Variants of a minibinder against a Roadblock/LC7 domain

The target, a Roadblock/LC7 domain-containing protein from Nitrososphaerota, or possibly one domain of it: MNKELWAKTITIHRKKCEKILSISNEIRYVGAFNEYGRTISGKIKSGVKPIFSSNAVREEFFAIASLMKLREKSAKALGDVDFITINHNKIIILLFYKNRITYYITISPKTKLNSILINKIKKLIIQE

The starting design, a minibinder of 73 residues: MSEEEYKRFARKNKDKLSEEEKERMKDYLREFVKAFPGFPYVAVDKDGNMVFSSDKEEAEKIKKEENYPVFEF

The site centers on a target strand running from I40 to I44, which pairs with the binder's second strand through backbone hydrogen bonds. On one side, the binder's second helix rests against a target loop bearing V48 and P50. On the other, its third helix meets a target helix bearing I10, T11 and R14. All structures and binding outcomes here are computed predictions, not measurements. Every edit is to the binder, and each variant is built on the running best, which at first is the starting design.

True or false: with F32→Y, the binder is predicted to bind less well than the starting design?

Prediction: False; it is expected to bind better. F32, in the second helix, lies against target V48 and P50. Tyrosine keeps both contacts, reaches target I44 and hydrogen-bonds to the backbone of target V48, so its hydroxyl probably anchors a ring that already fits. Elsewhere, binder E65 gains a salt bridge with target R14. The edit is carried forward.

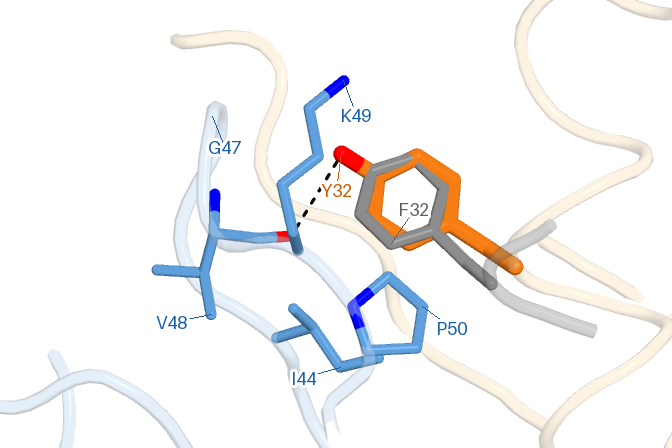
F32→Y, with the old side chain in gray, the new one in orange, and target I44, G47, V48, K49 and P50 in blue. Throughout, dashed lines are the polar contacts of just the one model drawn; a bond that most other predictions lack is treated as absent in the text.

Which direction does modelled binding move with Y32→I, P37→Y, F52→I and E58→L?

Prediction: Downward. I32 retains only the contact with target P50. In the third helix, L58 still touches target I10 but gives up the glutamate's hydrogen bond to target T11 and salt bridge with target R14. Binder Y37 only grazes target S54, while I52 preserves the strand pairing. The losses at 32 and 58 are plausible causes, though this variant cannot separate them.

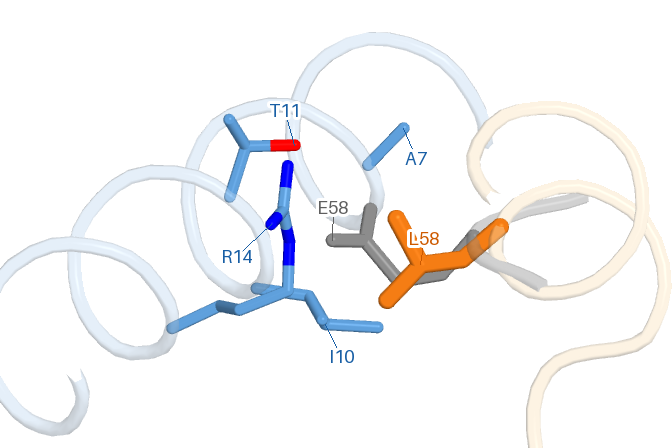
E58→L beside target A7, I10, T11 and R14.

Is the combination of E31→Y, G48→Y, F52→H and I62→Q expected to enhance or reduce affinity?

Prediction: It is expected to reduce it greatly, and no reliable bound arrangement emerges. In the running best, binder F52 lies against target I44 and binder I62 against target R14, while positions 31 and 48 hardly reach the target. Making two hydrophobic contacts more polar may hurt, as may replacing a glycine with a bulky ring, but no single edit can be blamed.

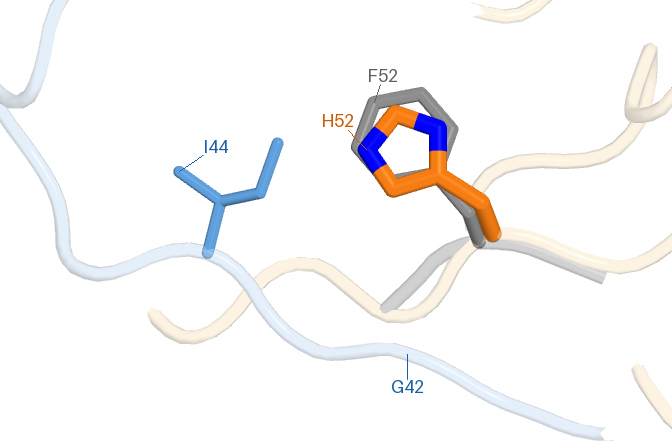
F52→H near target G42 and I44, with the variant laid onto the earlier design's pose.

Would the P37→L variant be a stronger or a weaker candidate for binding the target?

Prediction: Neither; it seems equivalent. Proline and leucine both touch target S54 from this binder loop, and the larger side chain finds no new partner. The running best keeps P37.

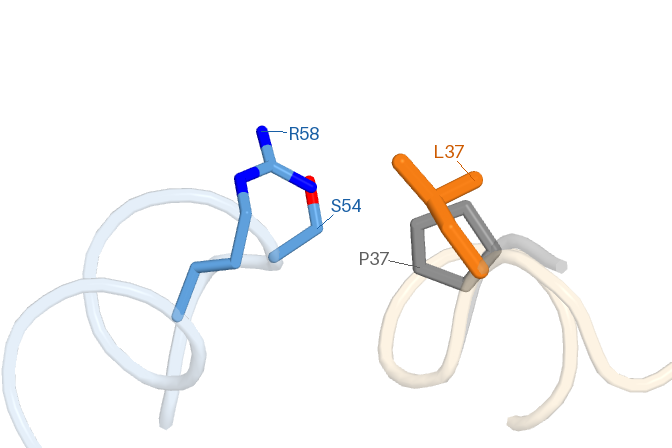
P37→L beside target S54 and R58.

How should the E3→R variant rank against the running best in predicted binding?

Prediction: Below it. Either side chain rests on target G47 from the binder's first helix, so the contacts do not explain the drop. The charge reversal may be unfavorable near the start of a helix, where acidic residues are generally stabilizing.

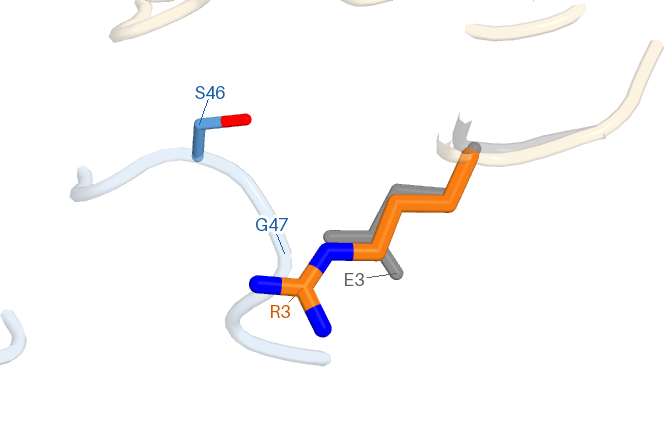
E3→R beside target S46 and G47.

True or false: with F9→L, A35→S, D47→N and N49→D, predicted binding falls short of the running best?

Prediction: False; it is about the same. S35 hydrogen-bonds to the backbone of target F52, and the backbone of N47 bonds to target S46. D49 keeps the asparagine's bond to the backbone of target S46 and adds another to that serine, but loses touch with target K43. Position 9 stays off the interface, and binder E66 replaces E65 in pairing with target R14. The new hydrogen bonds bring no net gain, and none of the edits is kept.

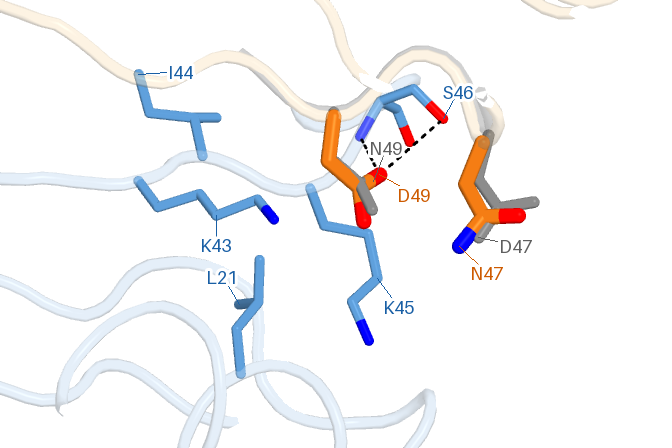
N49→D and D47→N beside target L21, K43, I44, K45 and S46.

Which way does computed binding move with E65→R?

Prediction: Sharply downward. E65, in the third helix, forms a salt bridge with target R14, whereas arginine finds no lasting contact. Binder K61 also loses its hydrogen bond to target T11. A likely reason is that the edit turns attraction into repulsion near the positively charged R14 and K15 of the target.

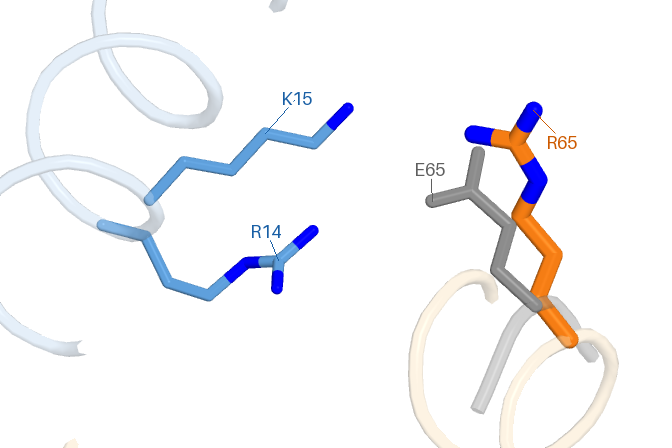
E65→R beside target R14 and K15.

Are Y32→F, F39→H, N49→L and K61→Q together expected to be affinity-enhancing or affinity-reducing?

Prediction: They are expected to be strongly reducing, and the binder can no longer be placed with confidence. Y32→F undoes the earlier gain. The other edits alter residues that touch target T39, bond to the backbone of target S46 and bond to target T11, respectively. How the loss divides among them is unclear.

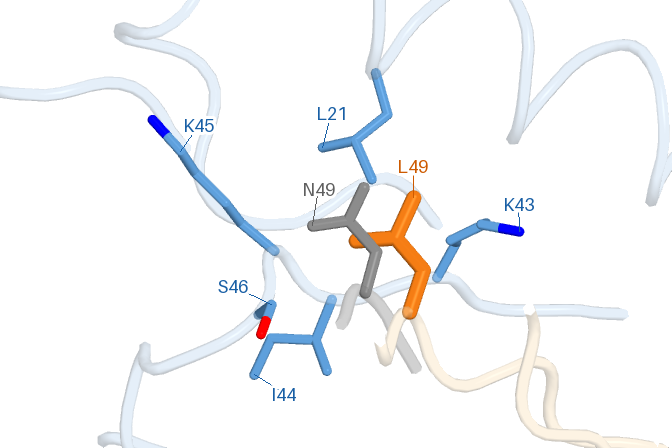
N49→L beside target L21, K43, I44, K45 and S46.

Would D45→Q make a stronger or a weaker candidate for binding?

Prediction: Much weaker, it seems, with no trustworthy model of the complex. D45 reaches from the binder's first strand to form a salt bridge with target K43, on the central strand of the site. Glutamine is neutral and longer, which suggests that the negative charge, the short reach or both matter here.

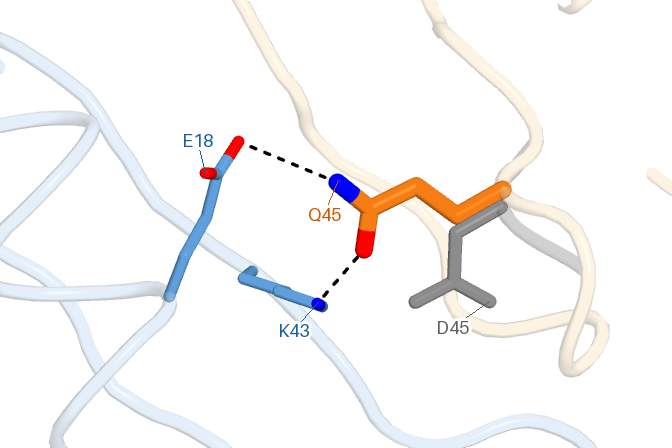
D45→Q beside target E18 and K43.

Where does the M50→Q variant rank against the running best in modelled binding?

Prediction: Far below it. M50, in the second strand, holds target I44 through both a backbone hydrogen bond and side-chain packing. Glutamine keeps only the hydrogen bond. Elsewhere, the backbone of binder D47 gains a bond to target S46, and binder E65 loses its salt bridge. Strand pairing alone appears insufficient without a side chain that fits against the nonpolar isoleucine.

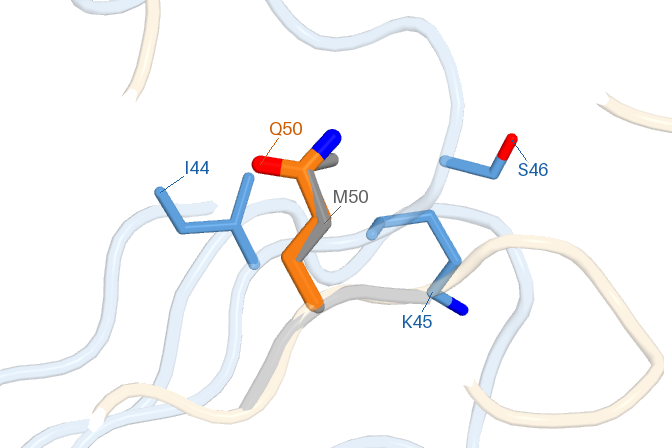
M50→Q beside target I44, K45 and S46.

True or false: with E58→N, the binder is no longer expected to bind as well as the running best?

Prediction: True, by a wide margin. E58 lies across target I10, T11 and R14, with a hydrogen bond to the threonine and a salt bridge to the arginine. Asparagine hydrogen-bonds to both, but has no charge and packs only against the isoleucine. The bond from binder K61 to target T11 disappears too. Glutamate's length and charge probably both contribute.

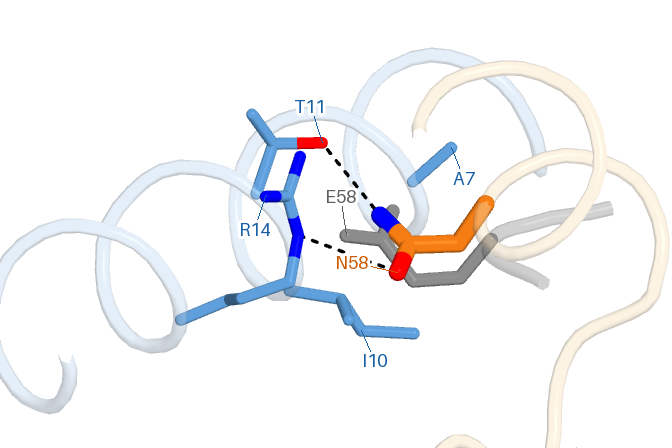
E58→N beside target A7, I10, T11 and R14.

In which direction does predicted binding move with N49→L alone?

Prediction: Steeply downward, leaving no dependable bound structure. N49, in the second strand, sits among target L21, K43 and K45 and hydrogen-bonds to the backbone of target S46. Leucine is similar in size, but its side chain cannot make that bond. The aspartate tolerated earlier retains it, so a polar group seems to be needed. This edit could by itself account for the fall of the earlier variant that includes it.

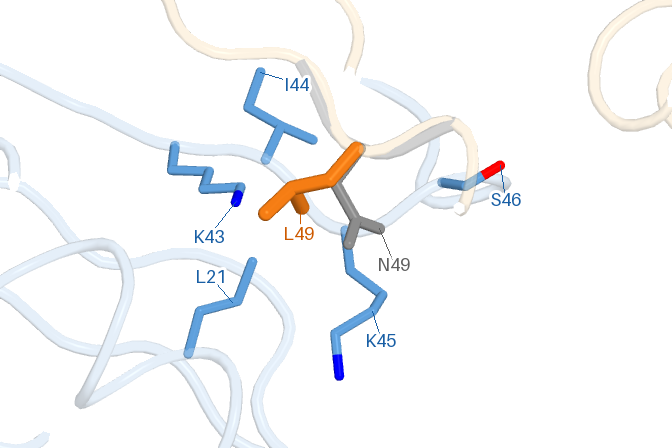
N49→L near target L21, K43, I44, K45 and S46, with the variant laid onto the earlier design's pose.

Is Y6→T expected to raise or lower affinity?

Prediction: It is expected to lower it greatly. Y6, in the first helix, only brushes target S46, and threonine makes no consistent contact. Binder E3 picks up packing and a hydrogen bond with that serine, while binder E65 loses its salt bridge. These shifts hardly explain so large a drop; the ring may help support the binder's own fold.

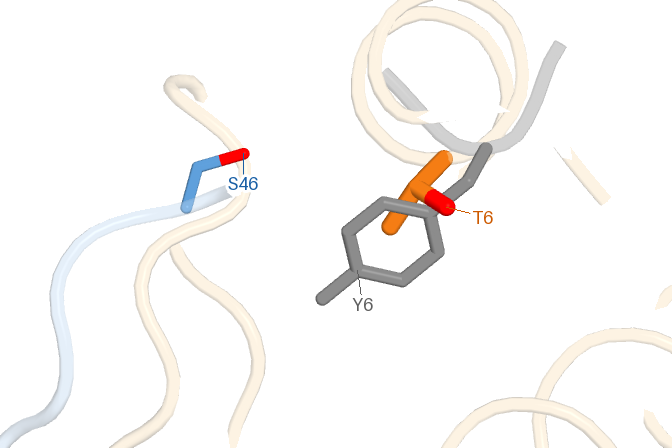
Y6→T beside target S46.

Would the E57→R variant be a stronger or a weaker binding candidate?

Prediction: Neither; it appears equivalent. In the third helix, E57 forms a salt bridge with target K3, and arginine instead hydrogen-bonds to that lysine's backbone, which may compensate. The bridge between binder E65 and target R14 also goes, hinting that its loss alone does not explain the result for E65→R. The edit is not kept.

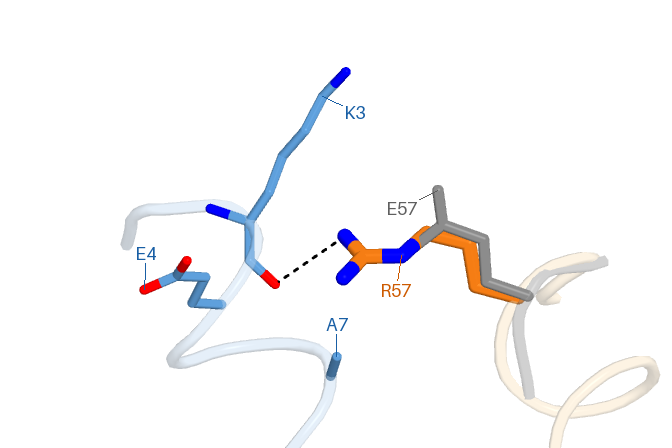
E57→R beside target K3, E4 and A7.

How should the S53→A variant be ranked against the running best in computed binding?

Prediction: Above it. Neither serine nor alanine at this second-strand position is in steady contact with the target, and the changes appear elsewhere. Binder F39 gains packing against target I40, binder K61 against target T11, and binder Y68 hydrogen-bonds to target E18, while binder D55 leaves target I10. The effect is presumably indirect, perhaps because a small nonpolar side chain lets the binder settle differently. S53→A joins F32→Y in the running best.

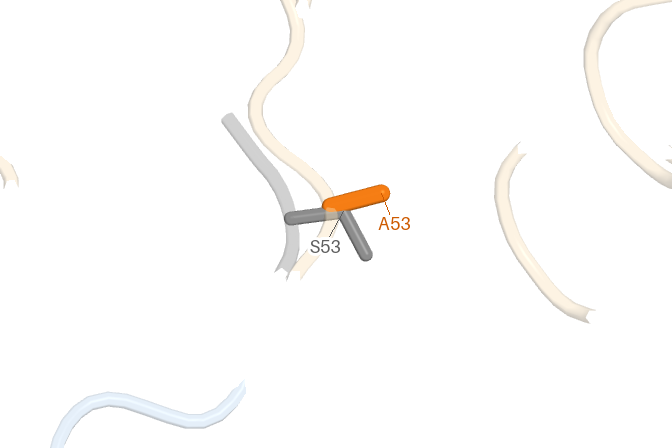
S53→A, with no target residue close enough to be drawn.

True or false: with F39→Y, the binder is predicted to hold the target less well than the running best does?

Prediction: True, far less well. From its loop, F39 rests against target T39 and I40. Tyrosine stays on the threonine and bonds to its backbone, but loses the isoleucine. Binder E58 also stops packing against target R14, and binder Y68 loses its bond to target E18. The same added hydroxyl that helps at position 32 seems here to disturb the surrounding fit.

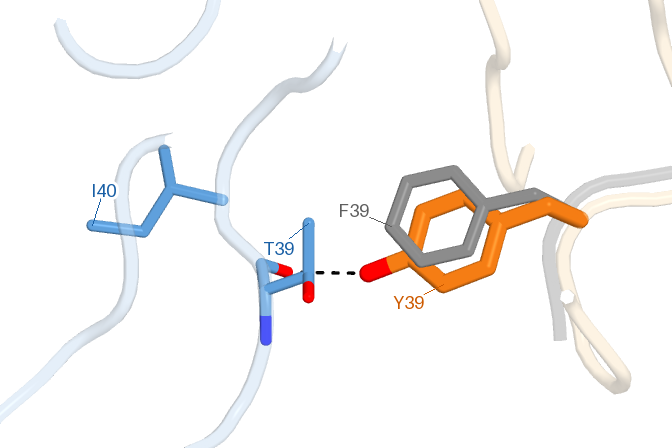
F39→Y beside target T39 and I40.

Which way does modelled binding go with E3→N, E21→D, Y28→H and A43→G?

Prediction: Upward. N3 hydrogen-bonds to the backbone of target G47, which the glutamate merely touches. Positions 21 and 28 in the second helix and 43 in the first strand have no stable target contact before or after. Binder Y68 gains packing against target E18, and binder N49 loses it against target K43. The new hydrogen bond is the most visible explanation, but no variant isolates it. All four edits are carried forward.

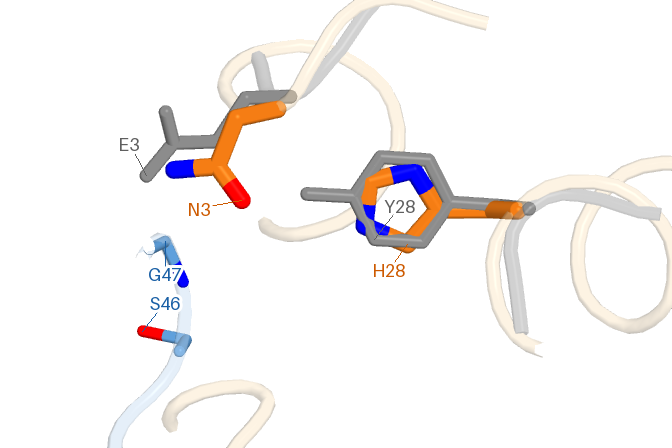
E3→N and Y28→H, shown with target S46 and G47.

Is the set N3→L, N49→D, M50→L and K61→E expected to be affinity-enhancing or affinity-reducing?

Prediction: It is expected to be severely reducing, and the binder's placement becomes uncertain. Leucine at 3 has no polar group to offer target G47, and leucine at 50 may fit target I44 less well than the flexible methionine. K61→E reverses the charge of a residue bonded to target T11. N49→D is tolerated in an earlier combination, which makes it a less likely cause, but the effects cannot be separated. None of these edits is kept.

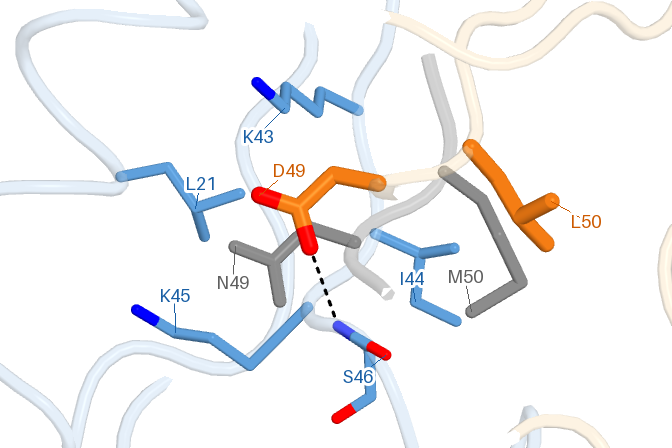
N49→D and M50→L beside target L21, K43, I44, K45 and S46.

The best design overall carries E3→N, E21→D, Y28→H, F32→Y, A43→G and S53→A. It is predicted to bind far better than the starting design, and its interface is modelled with confidence.

Its sequence: MSNEEYKRFARKNKDKLSEEDKERMKDHLREYVKAFPGFPYVGVDKDGNMVFASDKEEAEKIKKEENYPVFEF

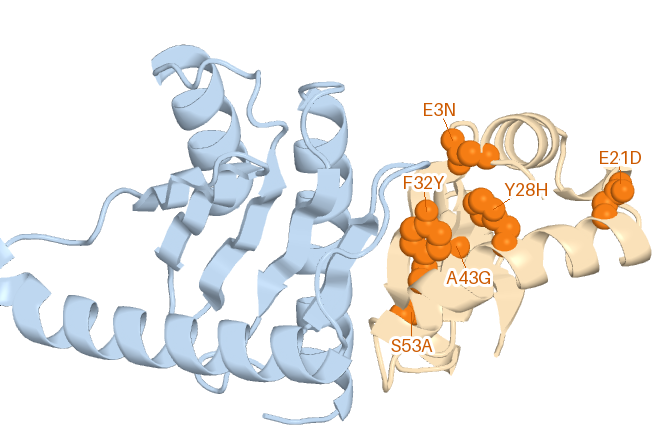
The whole final complex, with the target in pale blue, the binder in pale orange and the side chains that differ from the start as orange spheres.

What, then, does this target want from a binder? At the center, the predictions favor a strand that pairs with target G42 and I44, with nonpolar side chains covering that isoleucine, as binder M50, F52 and F36 do. They favor tyrosine at binder position 32, where it both packs and bonds to the backbone of target V48, but phenylalanine at 39, against target T39 and I40.

Around this core, they favor acidic residues facing the target's positive charges: binder D45 for target K43, and binder E58 and E65 for the patch around target R14. Binder position 49 suits a short polar side chain that can bond to the backbone of target S46. Alanine is preferred to serine at 53 and tyrosine to threonine at 6, despite little direct contact, while asparagine at 3 has support only as part of a group. Positions 37 and 57 each tolerate the single edit tried.

The predictions argue against neutralizing binder positions 45 or 58, and against arginine at 3 or 65, leucine at 49, glutamine at 50 and tyrosine at 39. An extra hydrogen bond is no guarantee of improvement, and it is most clearly favored when the existing packing stays intact.